Designing a nanobody against an Acidobacteriota L,D-transpeptidase domain

The target is an L,D-transpeptidase catalytic domain-containing protein from an Acidobacteriota bacterium, possibly just one domain of it.

Target sequence: MVMTRYERRQLKWIKVSEPIPVVVGRTGMAWDPGLRREHADRYPGPIKHEGDGRSPAGVFQLKRGTFGFATELPGSRFYMPLTSTIECVDDPDSRYYGRIVDRASVDHMDWKSSEKMSSIPQYRWGVVVNYNMDQPVRGDGSCVFLHEWSGPANGTAGCTAISPHDIEDLVRWVDGEGRAVLVQLPKREYQRFRIHWQLPALD

Starting nanobody sequence: EVQLVESGGGLVQPGGSLRLSCAASGGSISTAIMGWFRQAPGKEREFVAAIHPLLRLTAYADSVKGRFTISADNSKNTAYLQMNSLKPEDTAVYYCAKQKDDDTLDWGQGTLVTVSS

Here is the predicted structure of the unmutated complex.
């Protein structure tokens, strides 16, 4: 699986990176339920849910910021340093489900599970993927990021992961004023939708 | 073939605002790149702004950044250009365009914007 970066210049796509290797969920990919509802007859395969080990297939804004272990990213407006109290809530019964919170700023913690983000080595650099965050649906999945892999053959629990070198480059590229977007699809479906969705040509 | 109809042009004083609309029929704009171009008298048609509604990506000419905002409303099949802090040099006929699958453009007929005291 590969990732390539493009920039919009007027009405054209400009390739701005070479393809880099990525790994996805250990059980593959699953469709964003929101996208499936609008196009139910076009999307064969599983629908994403919490704990499925699958990366979301669809179109996702990278508008919620970047994060990492460094205390700052000079010039950044959207970088969040991960302190020991930063958690991503994956408990579907919490009012904070799917949110990244600082538990020191929360009066009443109502979740029974979360990712304690500073304790996860692969979160040294990361990007928040806006999956199921705007109006979260309980159980559809949570805490989806782009982050550092544990190895090029090691599938994730549902995030998308890249090499340590490449994730830092990605964080810096996303962290500009960009409202970057992730289009994450199996190759067959990318080719099926490319013309209609007016996406960059591959290969 | 999509039909594009621009509206909202007119005469405005410098510093004023206008909102242009581009209503599409004969095809959806929900996944299509939409653009605004303008042509001042005696000049070539120039790019103003573009939006990819599915990806929510926008691009602007340097001369309008920070003053103009392109948007789309898929439920109304309409693209918009909000123009603020208008200057005399913004005077032009404004054209809506839709990018087709072969990268050519469908064009509207244009709407005149005049910025003058």
């Amino acid at each position: 699986m590969v990732m390539t970066r493009y920039e919009r210049r007027q009405l054209k796509w400009i390739k701005v990176s070479e393809p880099i290797p990525v790994v996805v969920g250990r059980t593959g990919m699953a469709w964003d339920p929101g996208l499936r509802r609008e196009h139910a007859d076009r999307y064969p395969g599983p629908i994403k849910h919490e704990g499925d080990g699958r990366s979301p297939a669809g179109v996702f804004q990278l508008k919620r910021g970047t994060f990492g272990f460094a205390t700052e990213l000079p010039g950044s407006r959207f970088y969040m340093p991960l302190t020991s109290t930063i958690e991503c809530v994956d408990d579907p019964d919490s009012r904070y489900y799917g949110r990244i919170v600082d538990r020191a700023s929360v009066d009443h913690m109502d979740w029974k599970s979360s990712e304690k983000m500073s304790s996860i080595p692969q979160y040294r650099w990361g990007v928040v993927v806006n999956y199921n965050m705007d109006q979260p649906v309980r159980g559809d999945g949570s805490c989806v990021f782009l982050h550092e892999w544990s190895g090029p053959a090691n599938g994730t629990a549902g995030c998308t992961a890249i090499s340590p070198h490449d994730i830092e480059d990605l964080v810096r590229w996303v962290d500009g004023e960009g409202r970057a977007v992730l289009v994450q699809l199996p190759k067959r479906e990318y080719q099926r939708f490319r013309i209609h969705w007016q996406l960059p040509a591959l290969d | 073939e999509v039909q594009l109809v621009e509206s909202g042009g007119g005469l405005v004083q410098p510093g004023g605002s206008l909102r242009l609309s581009c209503a599409a029929s004969g095809g959806s704009i929900s996944t299509a790149i939409m653009g605004w171009f303008r042509q001042a008298p005696g000049k070539e048609r120039e790019f103003v702004a573009a939006i990819h509604p599915l990806l929510r990506l926008t691009a602007y000419a340097d001369s309008v950044k920070g003053r103009f905002t392109i948007s789309a409303d898929n439920s109304k099949n309409t693209a918009y250009l909000q123009m603020n802090s208008l200057k005399p040099e913004d005077t032009a006929v404004y054209y809506c365009a839709k990018q087709k699958d072969d990268d050519t453009l469908d064009w509207g007929q244009g709407t005149l914007v005049t910025v003058s005291s």

The site combines the target's stretch from Arg8 to Trp13, strand residues including Val59, Gln61 and Val181, and a helix and loop running from Ile195 to Leu199. Numbering is sequential along each chain and follows no antibody scheme. All structures and binding changes here come from a computational model, and none is measured.

What happens when the binder takes His52Phe and Leu55Trp together in CDR2? His52 hydrogen-bonds to the backbone of target Trp197 and Gln198. Leu55 nestles against target Trp13, Val59, Val181 and Leu199, and its backbone bonds to Gln61. Predicted affinity falls steeply, and the model finds no reliable binding arrangement. Phenylalanine cannot make histidine's side-chain hydrogen bonds, and tryptophan may be too bulky, so either could be responsible.

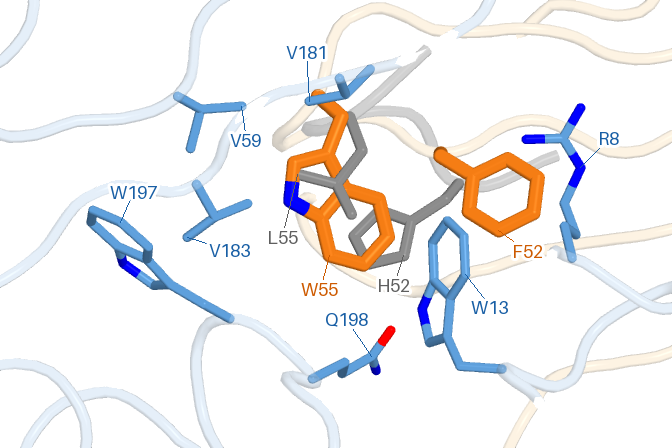
Leu55Trp and His52Phe near target Trp13, Val59, Trp197 and Gln198, with old side chains gray, new ones orange and target residues blue. These views use one predicted model apiece and draw its polar contacts as dashes; the text goes by what most predictions agree on, which may be fewer bonds.

How does the starting design respond to Leu55Asn with Asp101Trp? Leu55 occupies that hydrophobic patch, while Asp101 in CDR3 rests on target Ile195. The pair is far less likely to bind, by the model, which again cannot place the nanobody with confidence. A polar amide plausibly suits the greasy patch poorly, though the large tryptophan could also interfere.

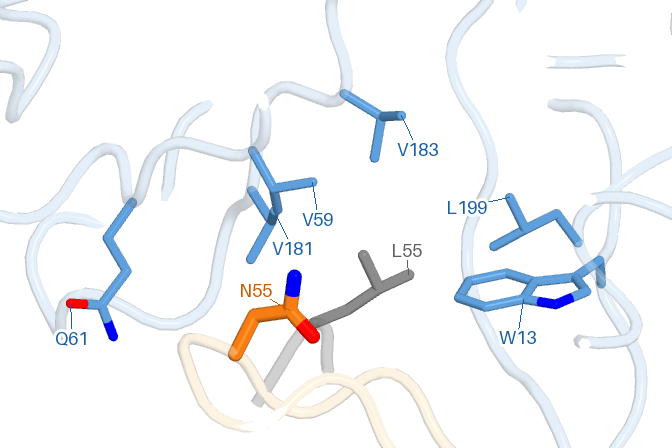
Leu55Asn with target Trp13, Val59, Gln61, Val181 and Leu199.

What about Ala32Asp with Leu55Phe? Ala32 in CDR1 only grazes target Gln198, and Leu55 lies against Trp13 and its neighbours. The modelled interface deteriorates severely, leaving no dependable structure to inspect. The added charge or the larger ring may be at fault. The starting sequence remains the best design so far.

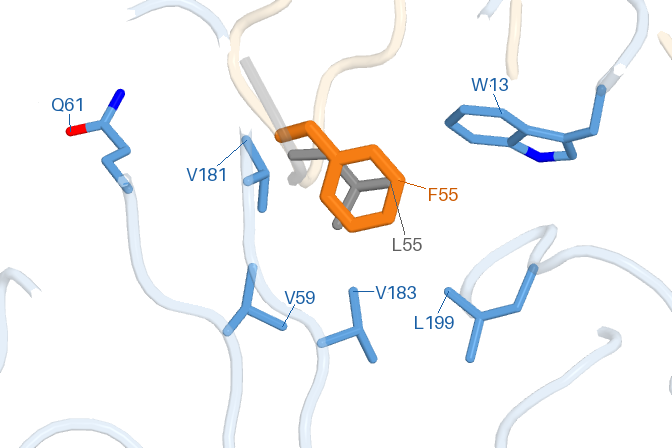
Leu55Phe with target Trp13, Val59, Gln61, Val181 and Leu199.

What does Gln99Ala do in CDR3? Gln99 hydrogen-bonds to the backbone of target Leu11, and its own backbone bonds to Gln198. Predicted affinity holds about level, and the replacement is not kept. Ala99 retains the Gln198 bond and touches Leu11, as framework Phe47 and Ala50 now do too. This nonpolar contact may offset the lost hydrogen bond.

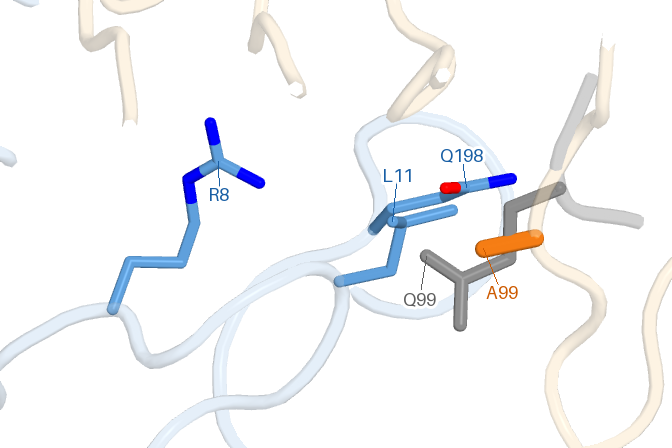
Gln99Ala with target Arg8, Leu11 and Gln198.

How do Thr31Tyr in CDR1 and Ala59Trp in CDR2 fare together? Thr31 lies against target His196 and Trp197 and bonds to the His196 backbone, while Ala59 hardly reaches Gln10. The modelled interface improves, making this the best design so far. Tyr31 keeps both neighbours without the hydrogen bond, and Trp59 covers Arg8 and Gln10, bonding to the Gln10 backbone. The broad rings probably bury enough surface to outweigh losses that include binder Leu57's contact with Trp13, but this step cannot divide the credit.

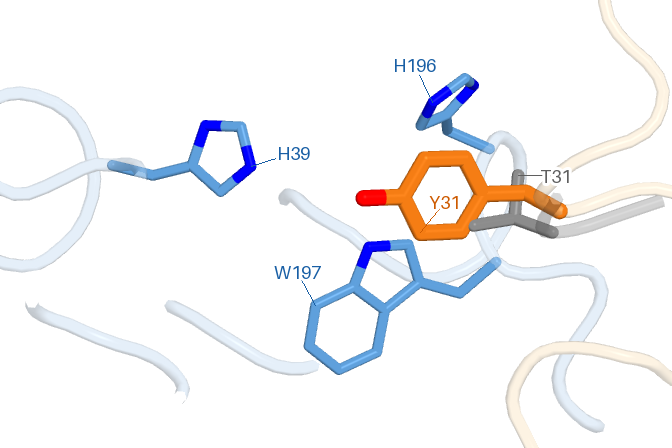
Thr31Tyr with target His39, His196 and Trp197.

What follows from Leu54Phe combined with Trp59Ala? In this design, Leu54 of CDR2 leans on target Trp197, and Trp59 engages Arg8 and Gln10. Predicted affinity is essentially unchanged, so the pair is set aside. Phe54 reaches Val59 as well as Trp197, whereas Ala59 only brushes its neighbours and loses the hydrogen bond. A gain and a loss may be cancelling.

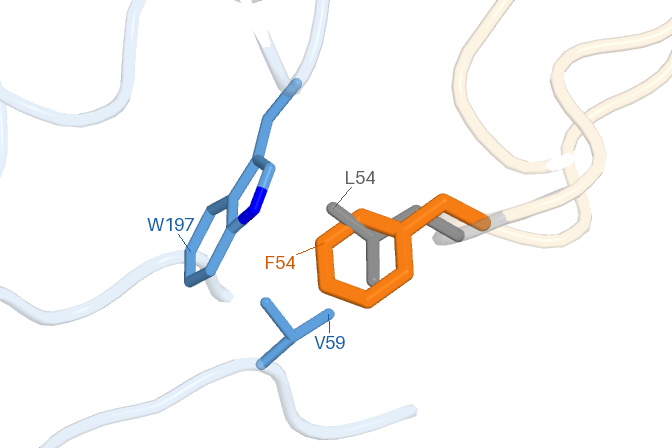
Leu54Phe with target Val59 and Trp197.

And Leu54Phe alone, with Trp59 in place? Leu54 again starts against target Trp197. Predicted affinity rises, and this becomes the best design so far. Phe54 spans target Leu35, Val59 and Trp197, suggesting that a ring fills this hydrophobic surface more fully. Since the previous step differs only at binder position 59, the comparison also favors tryptophan over alanine there.

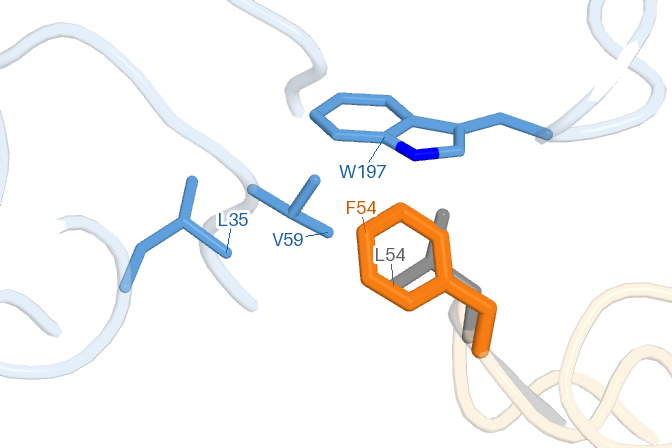
Leu54Phe with target Leu35, Val59 and Trp197.

Where do Tyr31Thr and Asp101Gly lead? Tyr31 now hydrogen-bonds to target His39 besides resting on His196 and Trp197, and Asp101 touches Ile195. By the model, the variant is less likely to bind. Thr31 regains the His196 backbone bond but loses His39 and Trp197, and Gly101 makes no lasting contact. A new salt bridge from binder Asp102 to target Arg194 apparently cannot make up for the two smaller residues.

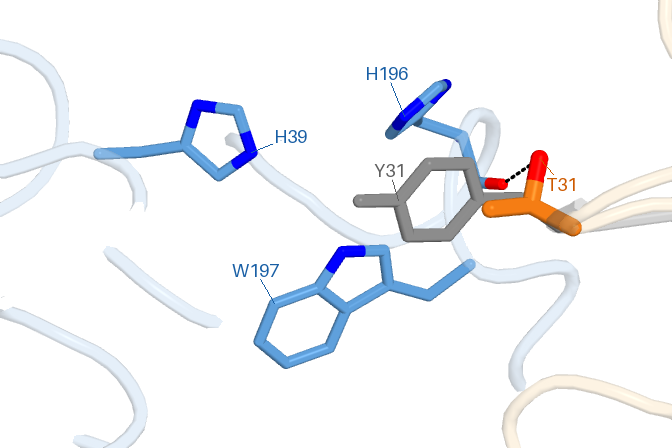
Tyr31Thr with target His39, His196 and Trp197.

What comes of pairing Met34Leu with Gln99Ala? Met34 in CDR1 has no stable target contact, while Gln99 bonds to the Leu11 backbone and, through its own backbone, to Gln198. The modelled interface improves, and both replacements join the best design so far. Leu34 only skims Leu11, and Ala99 keeps just the Gln198 bond. Binder Ile33, however, now settles against Leu11, Trp13 and Gln198, so the benefit may be indirect, even though Tyr31 lets go of His39. Gln99Ala was neutral in the starting design, but Met34Leu is untested alone, so the gain belongs to the pair.

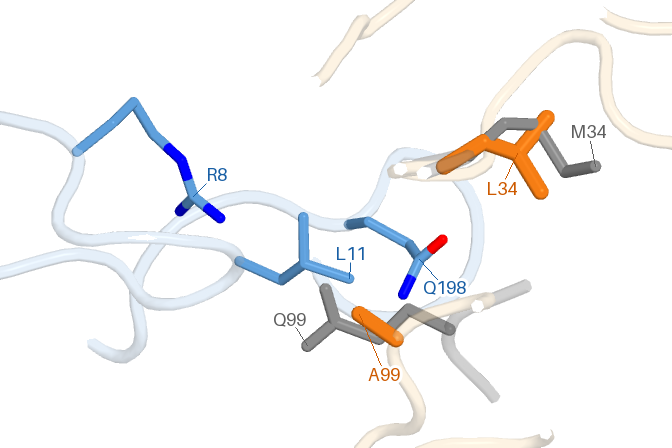
Gln99Ala and Met34Leu with target Arg8, Leu11 and Gln198.

What is the effect of Ala32Gln, where the binder's alanine scarcely meets target Gln198? The design is about as likely to bind as before, by the model, and Ala32 stays. Gln32 hydrogen-bonds to Gln198, but Ile33 loses Trp13. An exposed hydrogen bond often gains little, because it replaces bonds to water.

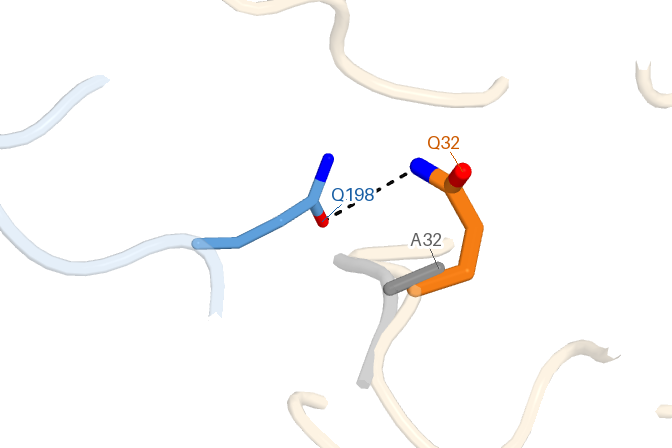
Ala32Gln with target Gln198.

How does Thr58Ile play out in CDR2, where threonine lightly touches target Arg179? Predicted affinity hardly moves, and the replacement is dropped. Ile58 finds no consistent partner, and binder His52 loses its bond to the Gln198 backbone. Position 58 appears peripheral to the interface.

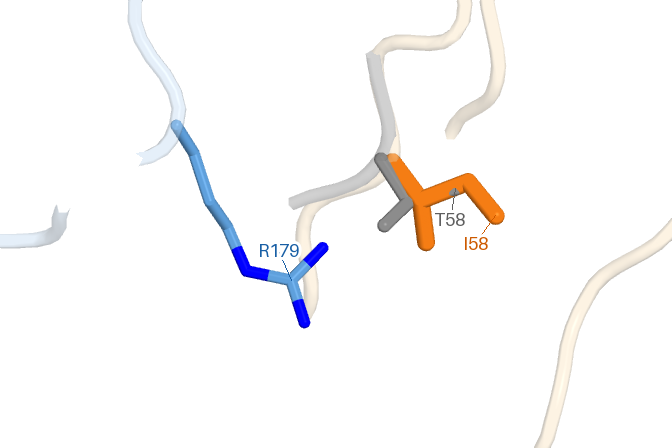
Thr58Ile with target Arg179.

What happens with Leu34Asp and Ala97Met? Both original binder residues, Leu34 and CDR3's Ala97, sit just within reach of target Leu11. Predicted affinity falls. Met97 presses on Leu11 and Asp101 bonds to His196, but Asp34 makes no steady contact, and Ile33 loses Leu11, Trp13 and its backbone bond to Gln198. Position 34 usually points into a nanobody's core, where a charge could unsettle CDR1, although Met97 may contribute.

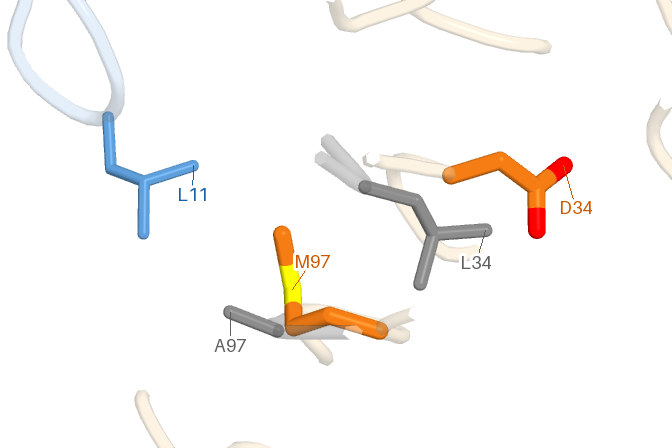
Ala97Met and Leu34Asp with target Leu11.

What if Leu34Asp comes with Trp59Phe instead? Leu34 is at the edge of target Leu11, while Trp59 covers Arg8 and Gln10 and bonds to the Gln10 backbone. The modelled interface deteriorates sharply. Phe59, lacking tryptophan's ring NH, retains only Arg8. Asp34 still grazes Leu11, but Tyr31 leaves His196 and Trp197, and Ile33 leaves Trp13. A disturbed CDR1 and a looser hold on Gln10 may compound each other.

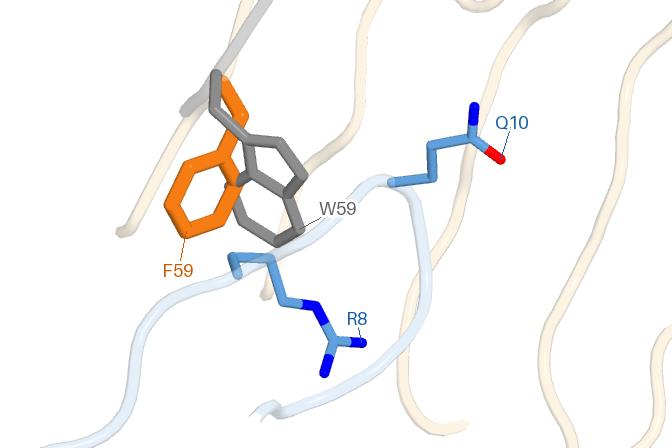
Trp59Phe with target Arg8 and Gln10.

What does Tyr31Thr do by itself, given that tyrosine lies against target His196 and Trp197? The model rates the design less likely to bind. Thr31 touches both residues and adds a bond to the His196 backbone, while Ile33 loses Trp13. This step isolates a preference for tyrosine. The contacts do not fully explain it, though the ring may cover these neighbours more broadly.

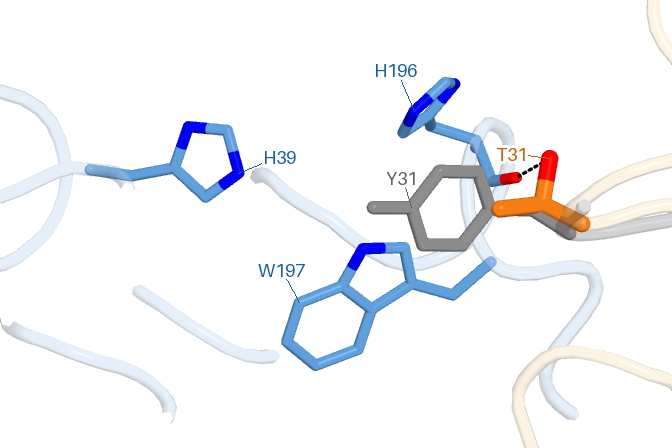
Tyr31Thr with target His39, His196 and Trp197.

How about Ile33Trp? Binder Ile33 fits among target Leu11, Trp13 and Gln198, and its backbone bonds to Gln198. Predicted affinity falls a long way. Trp33 keeps Trp13 and the backbone bond and reaches Arg8, but gives up packing with Leu11 and Gln198. His52 loses its Gln198 bond, Trp59 loses its Gln10 bond, and binder Arg56 approaches the like-charged target Lys63. The ring is probably too large for this central spot and shifts the surrounding contacts.

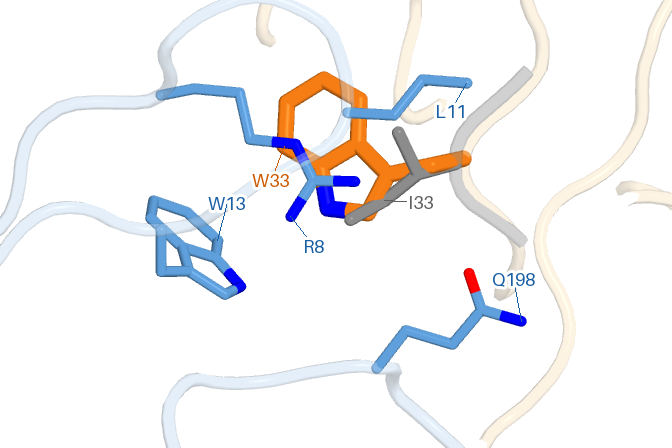
Ile33Trp with target Arg8, Leu11, Trp13 and Gln198.

What results from Ala32Asn with Leu55Phe? Ala32 brushes target Gln198, and Leu55 rests on Trp13, Val59 and Leu199 with its backbone bonded to Gln61. The variant is much less likely to bind, by the model. Asn32 remains marginal, and Phe55 keeps leucine's contacts while adding Val181 and Val183, but His52 loses its Gln198 bond. Extra contacts can mean crowding. Glutamine's tolerance at position 32 casts suspicion on Phe55, without clearing asparagine.

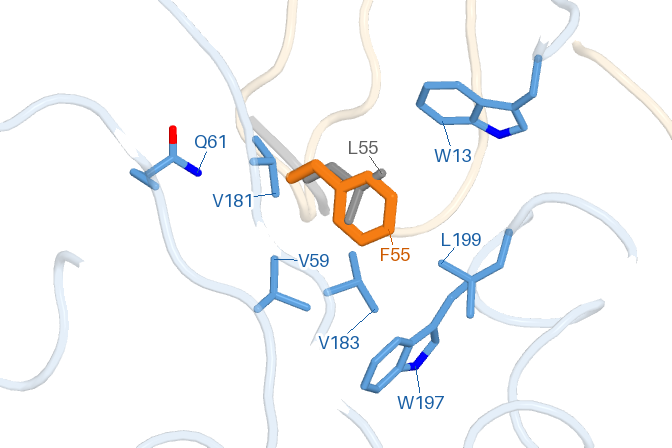
Leu55Phe with target Trp13, Val59, Gln61, Val181, Val183 and Leu199.

Which design is best overall? It carries Thr31Tyr, Met34Leu, Leu54Phe, Ala59Trp and Gln99Ala. Its predicted affinity is far above that of the start, and its interface is modelled with confidence.

Final nanobody sequence: EVQLVESGGGLVQPGGSLRLSCAASGGSISYAILGWFRQAPGKEREFVAAIHPFLRLTWYADSVKGRFTISADNSKNTAYLQMNSLKPEDTAVYYCAKAKDDDTLDWGQGTLVTVSS

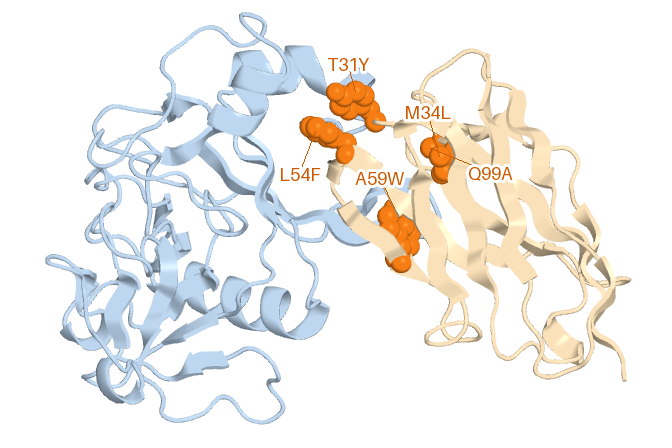
The whole final complex, with the target pale blue, the binder pale orange and side chains that differ from the start as orange spheres.

What does this target want from a binder? The predictions favor aromatic side chains at three binder positions: Tyr31 against target His196 and Trp197, Phe54 against Val59 and Trp197, and Trp59 over Arg8 and Gln10, with a hydrogen bond to the Gln10 backbone. Among these, the best design keeps compact hydrophobic residues, Ile33 beside Leu11 and Trp13, and Leu55 beside Trp13, Val59 and Leu199. His52 anchors the backbone of Trp197 and Gln198, while framework Phe37 and Phe47 and CDR3's Leu105 cover Gln10 and Leu11. Leu34 with a small Ala99 is favored as a pair, and the single replacements at 32 and 58 offer no gain.

The predictions argue against tryptophan at 33 and a return to threonine at 31. They also discourage aspartate at 34, phenylalanine at 52 or 59, and larger or polar residues at 55, although these appear only alongside other replacements.